Nanobody substitutions against a Fusarium GP-PDE domain-containing protein

An arginine on a surface helix marks this site on a GP-PDE domain-containing protein from Fusarium, with hydrophobic loop residues and other charges nearby. All structures and outcomes here were computed, and none was confirmed by experiment.

Target: MNYSEYIADPYRQCAIVAHRGLWKEAPENNLLSIRRAIKAGYNIIEIDVRRTADREFVLLHDITLDRMTGVDRKPEELTLRELISLPLRNRDGGPNNLFTEEKLPSLRGVFELTRNKIYIHLDIKHRHVIPEVLAYAQKMSIEKQVDFWADLKTVDDLAWINANITIHDVPFIARTHLENEDWREQTKLALELKPLICEASFQSISQVNSIKQHFHDARITLWVNTG

Starting nanobody: QVQLQESGGGLVQAGGSLRLSCAASGRTFSLDPMGWYRQAPGKERELVATIPFFGITVYADSVRGRFTIARDNAKNTVYLQMNSLNPEDTAVYYCNANRPYYYSGESENYWGQGTQVTVSS

In silico complex, binder last:
């Protein structure tokens, strides 16, 4: 069952998401924490992806490597070879967590570990990197098992998403901001696009209530984020 | 046959210095990360320092500013200069060489037999 089929299944049980893997006794965003999430029966892992100086991909949440490795550099400034040699601090990092024997992982290693085992929510920090990661997932034949996300605020966003993401028939999450003045336009664009999932941010539940029937009728799964 | 042989351990008074050496044989590690780990009785093995071929040397927070790692690729050897030693540095120190499989994210680790460092008060 591919990711789109799983989300659309009316009989599926509540999905359990492992944010940056299962890192209670392992580093976040790491092969060990991901392996443990698979073993524990999680349905989806969320991982954070950044591009290296030599156009490879690694897992890292922060702008710099400091919290997880003690190195005050950006991953975009280093090669894959330099990055995967870096030891990781345990759990959520910081100077109070000891270094482990685990290393910063490549996305390739994550795709090999997770193939046919778990769905992946890819948090790609820079939108312009998404086409490169999508091409990489296609080359590795895992593109039906992962999702991609982007903000959908304007007609230009819709055009960009269609040209770079949805043309490839891959799972896609649109993010909308119901708390913004232009929320009606954003909602109209989401209903036109009909993404697999719409992630909505809001300030009050009444904002969600104003749109939820429209999304239900369009068969768009609504994920809500209280901001 | 890959072998990592540590030397330079021993007994030293607090505030003193030691220099550990690790000679690798059976394979050249000049392009691979090398490093030092330590294990005190009843504790898990912990990182002390790593030094890659290119890029960034990493130190454990507990030794930063006191310990210096260096490598001599012509001799296939890694060193650990330990200054301002205190009793909490007492442990078996292990040399490590790590050969990553860059595209899978897995790696192959090689360990020495360890050398005892004892810091008396």
């Amino acid at each position: 069952m591919n990711y789109s089929e799983y989300i659309a299944d009316p009989y599926r049980q509540c999905a359990i998401v492992a944010h940056r893997g299962l890192w209670k006794e392992a580093p976040e965003n790491n092969l060990l924490s991901i392996r443990r999430a698979i073993k524990a029966g999680y349905n989806i892992i969320e991982i954070d992806v950044r591009r290296t100086a030599d156009r490879e991909f690694v897992l890292l949440h922060d702008i710099t490597l400091d919290r997880m490795t003690g190195v005050d550099r950006k991953p975009e400034e280093l090669t894959l070879r330099e990055l995967i040699s870096l030891p990781l601090r345990n759990r959520d990092g910081g100077p109070n967590n000891l270094f482990t024997e685990e290393k910063l992982p490549s996305l390739r290693g994550v795709f090999e570990l997770t193939r046919n085992k778990i769905y992946i929510h890819l948090d790609i920090k820079h939108r312009h990197v998404i086409p490169e990661v999508l091409a990489y997932a296609q080359k590795m034949s895992i593109e039906k098992q992962v999702d991609f996300w982007a903000d959908l605020k304007t007609v230009d966003d819709l055009a960009w998403i269609n040209a770079n993401i949805t043309i490839h028939d891959v799972p896609f999450i649109a993010r909308t901001h119901l708390e913004n003045e232009d929320w009606r336009e954003q909602t109209k664009l989401a209903l036109e696009l009909k993404p697999l999932i719409c992630e909505a941010s809001f300030q009050s539940i009444s904002q969600v209530n104003s749109i939820k029937q429209h999304f239900h009728d369009a068969r768009i799964t609504l994920w809500v984020n209280t901001g | 046959q890959v072998q990592l042989q540590e030397s330079g351990g021993g007994l030293v008074q607090a505030g003193g210095s030691l220099r550990l050496s690790c000679a690798a044989s059976g394979r050249t590690f000049s392009l691979d990360p090398m490093g030092w780990y330590r294990q005190a009785p009843g504790k898990e093995r912990e990182l002390v320092a790593t030094i890659p071929f290119f890029g960034i040397t990493v130190y454990a927070d507990s030794v930063r500013g006191r310990f210096t790692i260096a490598r001599d690729n012509a001799k296939n050897t890694v060193y650990l200069q330990m200054n301002s030693l205190n009793p909490e540095d007492t442990a078996v120190y292990y040399c490590n060489a790590n050969r990553p499989y860059y595209y899978s994210g897995e790696s192959e680790n090689y360990w020495g037999q360890g050398t005892q460092v004892t810091v008396s008060s």

Numbering is sequential along each chain rather than by an antibody scheme. Substitutions always refer to the binder.

At the start, binder Y102 in CDR3 lay against that arginine, R81. Framework L47 and CDR2 V58 covered target P87 and F99, while CDR2 I56 met target V71 and L78. Framework R45 and D61 formed salt bridges with target E101 and R89, respectively.

1. P100→S + Y102→F, both in CDR3, left the nanobody a weaker predicted binder. Serine grazed target I84 as proline had, and phenylalanine extended the tyrosine's R81 contact to L80 and I84. Framework Y37 lost its hydrogen bond to target K103. Removing proline may have loosened the loop, but the two effects could not be separated.

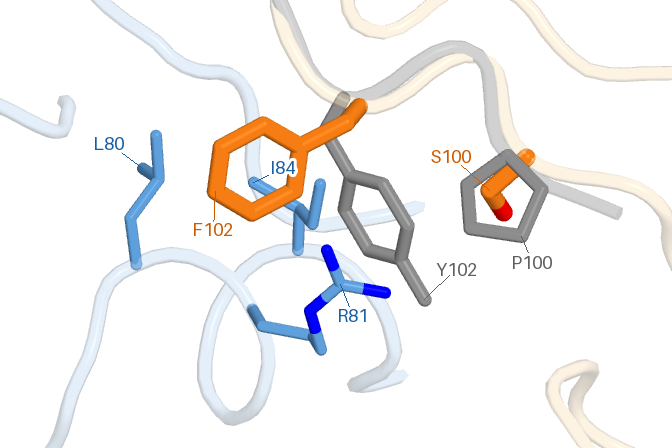
P100→S + Y102→F near target L80, R81 and I84, with old side chains gray, new ones orange and target residues blue. Dashes in these pictures mark polar contacts in a single prediction; some don't hold up in repeat predictions, and the text doesn't count them.

2. With S30→G adopted in CDR1, the target was predicted to be held more tightly. Neither residue kept a consistent contact, and binder Y37 again lost its bond to target K103, so the contacts did not explain the gain. This design became the running best.

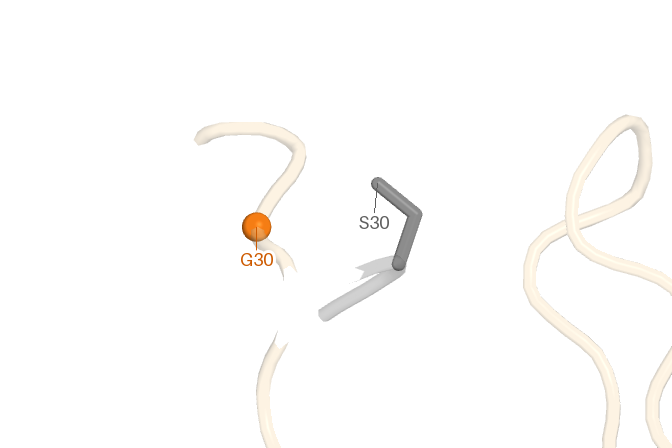
S30→G, with the old binder laid onto the new pose and no target residue close enough to draw.

3. The V58→Y variant was predicted to engage the target far less strongly than the running best did. Valine had rested against target P87 and F99, whereas the variant could not be placed reliably. An aromatic ring was probably too bulky here.

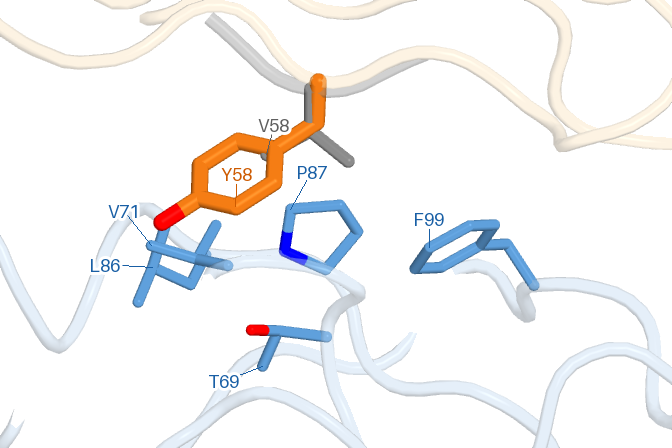
V58→Y laid onto the earlier design's pose, with target T69, V71, L86, P87 and F99.

4. Edited by F54→W in CDR2, the binder was expected to bind about as strongly. Both rings lay against target R81, as aromatics often do with arginine, and the larger one found no new partner. F54 stayed.

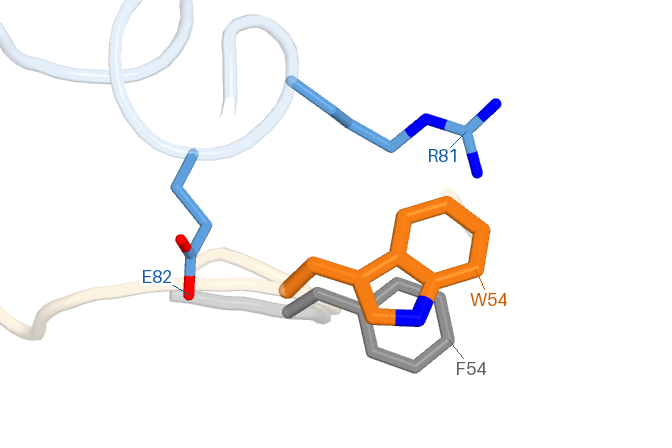
F54→W beside target R81 and E82.

5. G55→D + Y102→F made for a weaker binder in the prediction. In CDR2, glycine had brushed target E82, but aspartate made no lasting contact, and neighboring F54 left R81. F102 added R81 to the tyrosine's I84 contact. Repulsion from E82 or lost glycine flexibility may have disturbed CDR2, though G55→D was not isolated.

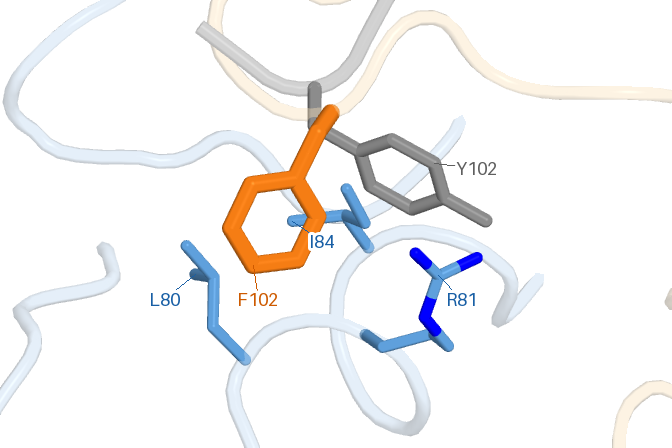
Y102→F beside target L80, R81 and I84.

6. Adopting R99→L in CDR3 gave a tighter predicted hold on the target. Neither side chain touched it consistently, but in CDR1, D32 gained a salt bridge with target R81 and P33 settled against target K103. The effect seemed indirect, perhaps through loop shape or less positive charge facing a basic surface. This became the running best.

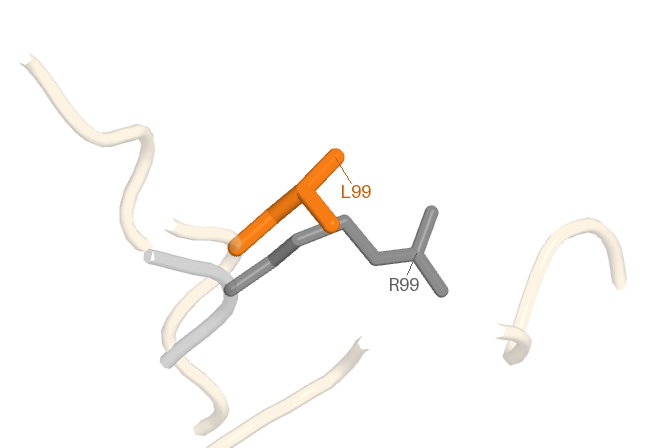
R99→L, with no target residue near enough to show.

7. The Y102→F variant engaged the target about as strongly as the running best did in the model. Either ring met target I84, so the hydroxyl appeared dispensable. That cast suspicion on P100→S and G55→D in designs 1 and 5, although their backgrounds differed. Y102 was retained.

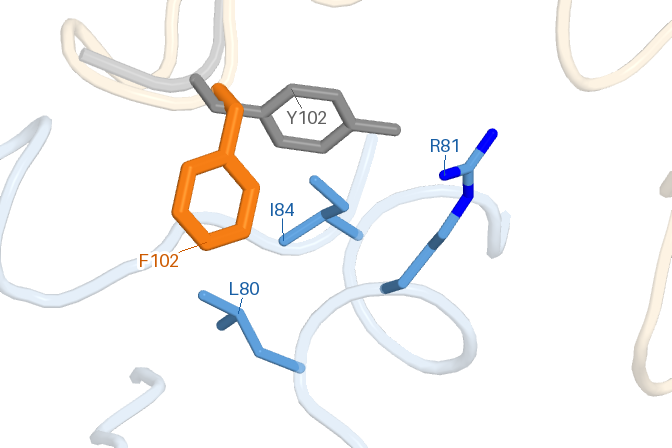
Y102→F with target L80, R81 and I84.

8. With I56→E, the binder was expected to bind far less strongly. Isoleucine had covered target V71 and L78, and the variant yielded no trustworthy binding position. Burying a carboxylate against these hydrophobic residues would be costly, which probably accounted for the loss.

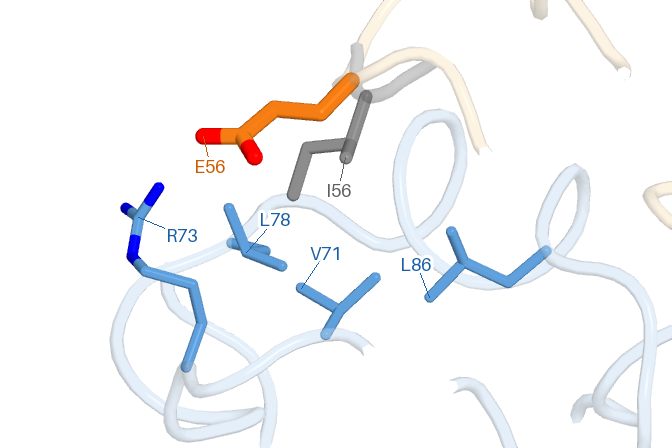
I56→E overlaid on the earlier design's pose, with target V71, R73, L78 and L86.

9. P33→D + Y103→G left the nanobody a stronger predicted binder. Proline had touched target S85 and K103, while aspartate hydrogen-bonded to S85 and took over the R81 salt bridge from D32. In CDR3, tyrosine had skimmed target R108 and E112, and glycine came lightly against those and target L31, S106 and G109. The binder's own L31 gained a backbone hydrogen bond to R81, P100 met R81, and Y102 met L80. Better charge pairing and a closer CDR3 fit may both have helped, and neither substitution could be credited alone. Both entered the running best.

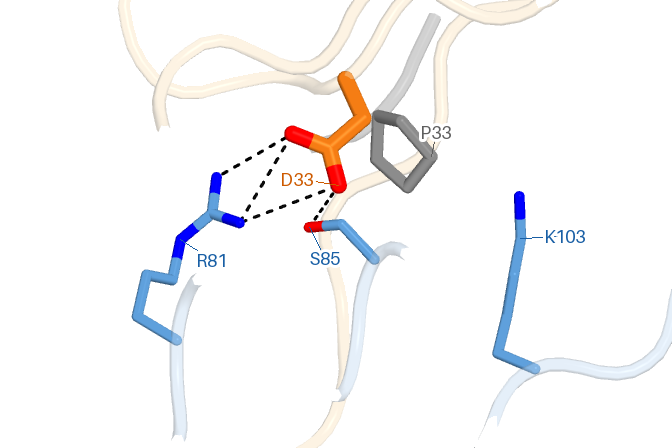
P33→D with target R81, S85 and K103.

10. With P52→A + V58→I in CDR2, the target was predicted to be held about equally tightly. Alanine grazed target S85 as proline had, and isoleucine added V71 and L86 to valine's P87 and F99. Binder D33, T50 and F53 gained packing with S85, P87 and R81, respectively, but F54 lost R81 and I56 lost L78. Gains and losses apparently balanced, and the pair was not kept.

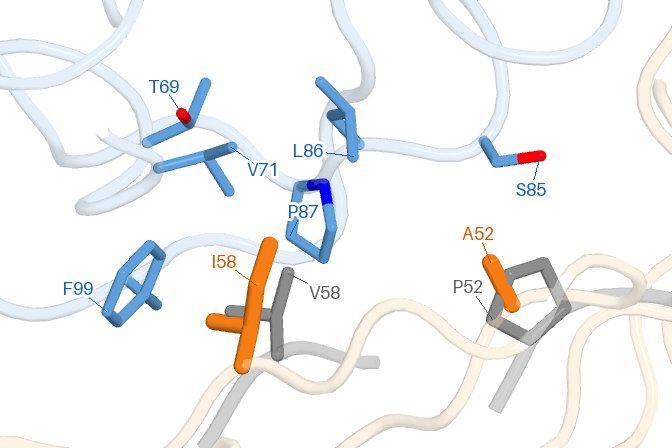
P52→A + V58→I with target T69, V71, S85, L86, P87 and F99.

11. The D33→R + Y59→V variant showed far weaker predicted engagement than the running best. Arginine hydrogen-bonded to target S85 and its backbone but gave up the R81 salt bridge, which returned to D32. Binder L31, F54 and P100 all lost R81. CDR2 position 59 only brushed target F99 either way, so placing a positive charge near R81 was the likelier cause, though it was not tested alone.

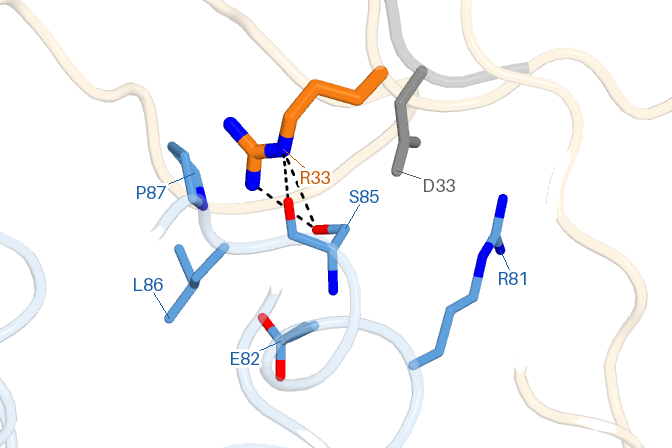
D33→R with target R81, E82, S85, L86 and P87.

12. Edited by E108→D in CDR3, the binder was computed to bind about as strongly. The charge was preserved, and neither acid had a regular partner on the target. E108 stayed.

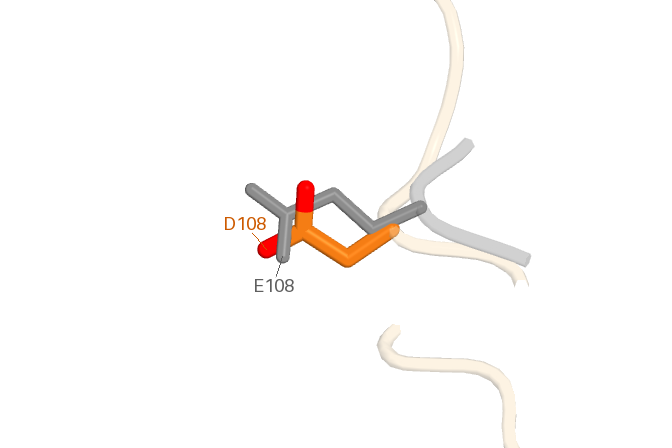
E108→D, with no target residue within drawing range.

13. N98→L + Y102→A, both in CDR3, gave an about equally good binder by prediction. Leucine rested against target K103, which asparagine had only skimmed. Alanine gave up the ring's contacts with L80, R81 and I84, kept the backbone hydrogen bond to S106, and added a backbone-to-backbone bond with G109. Either the ring mattered little or the new contacts compensated. Neither substitution was kept.

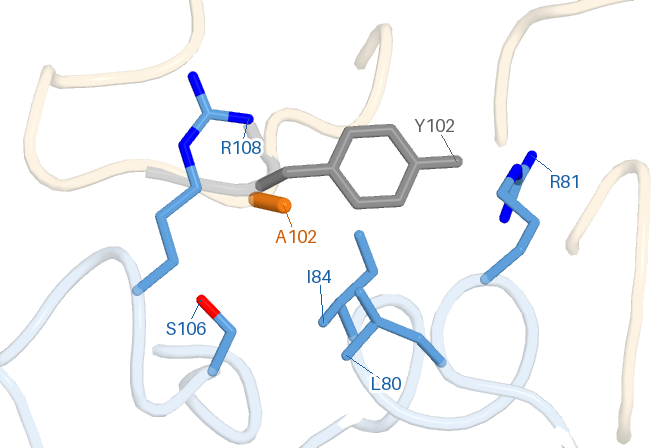
Y102→A with target L80, R81, I84, S106 and R108.

14. With P100→E in place, the predicted hold on the target was weaker. Glutamate kept proline's I84 contact but lost R81 and formed no salt bridge with it. Binder D33 lost its bond to S85, and S104 lost its G109 contact and backbone bond to E112. Together with design 1, this suggested that proline's rigidity helped position CDR3.

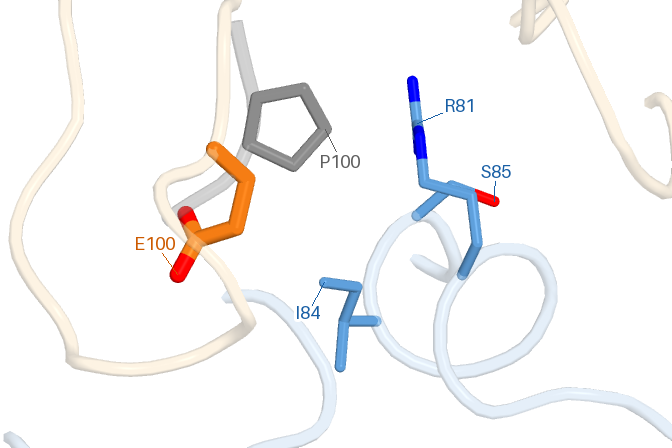
P100→E beside target R81, I84 and S85.

15. The V58→F variant was modelled as engaging the target far less strongly than the running best did. The ring added target T69 and V71 to valine's P87 and F99, but framework D61 left target P95, and framework R64 moved away from the like-charged R89. Since tyrosine had also fared badly and isoleucine seemed tolerated, aromatic bulk probably displaced the binder.

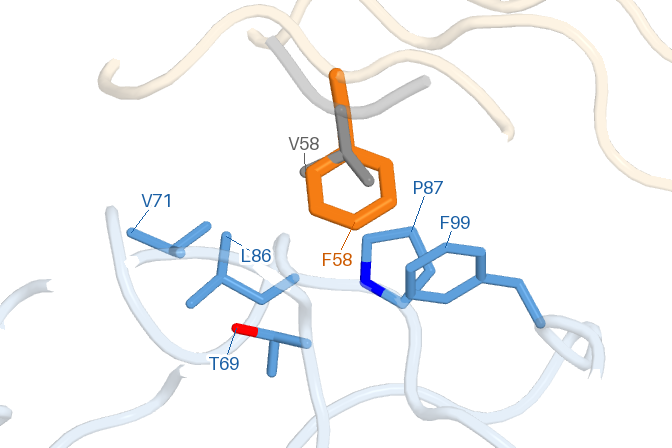
V58→F among target T69, V71, L86, P87 and F99.

16. Edited by S104→T in CDR3, the binder was predicted to bind about as strongly. Serine had touched target G109, E112 and L113 and hydrogen-bonded to E112. Threonine met R108 and G109 without those bonds, and binder Y102 lost L80. The E112 bonds therefore seemed replaceable, but S104 stayed.

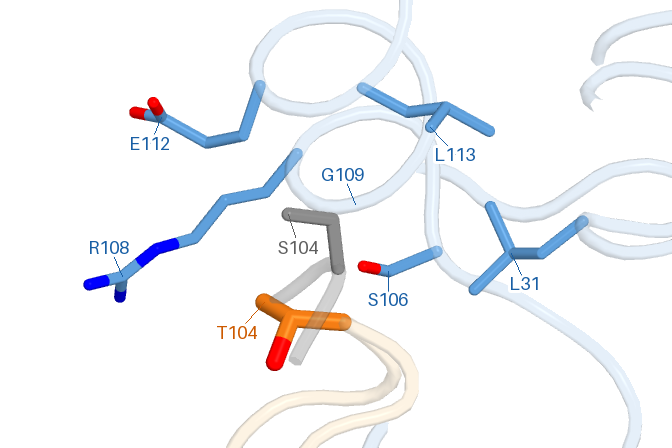
S104→T with target L31, S106, R108, G109, E112 and L113.

The overall best was design 9, carrying S30→G + P33→D + R99→L + Y103→G. Its interface was modelled with confidence, and its predicted binding was far stronger than the starting nanobody's.

Final nanobody: QVQLQESGGGLVQAGGSLRLSCAASGRTFGLDDMGWYRQAPGKERELVATIPFFGITVYADSVRGRFTIARDNAKNTVYLQMNSLNPEDTAVYYCNANLPYYGSGESENYWGQGTQVTVSS

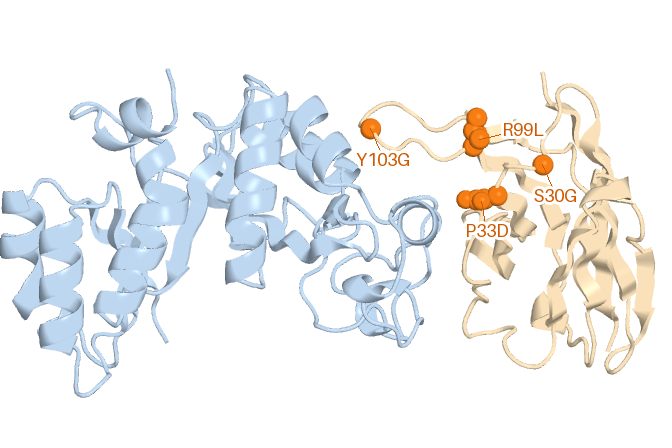
The final complex, with the target pale blue, the binder pale orange and side chains that differ from the start as orange spheres.

The predictions favored surrounding target R81 with an acid at binder position 33, an aromatic at 54 and proline at 100. On the hydrophobic patch of target V71, L78, P87 and F99, they favored isoleucine at 56 and valine, or possibly isoleucine, at 58. Framework L47, R45, D61 and W111 also contacted the target but were never varied. Glycine at 30 and leucine at 99 helped without steady contact, and glycine at 103 was favored together with D33, while 102, 104 and 108 tolerated the changes tried. The predictions argued against aromatics at 58, an acid at 56 and replacing P100, and, on evidence from paired substitutions only, against arginine at 33 and aspartate at 55.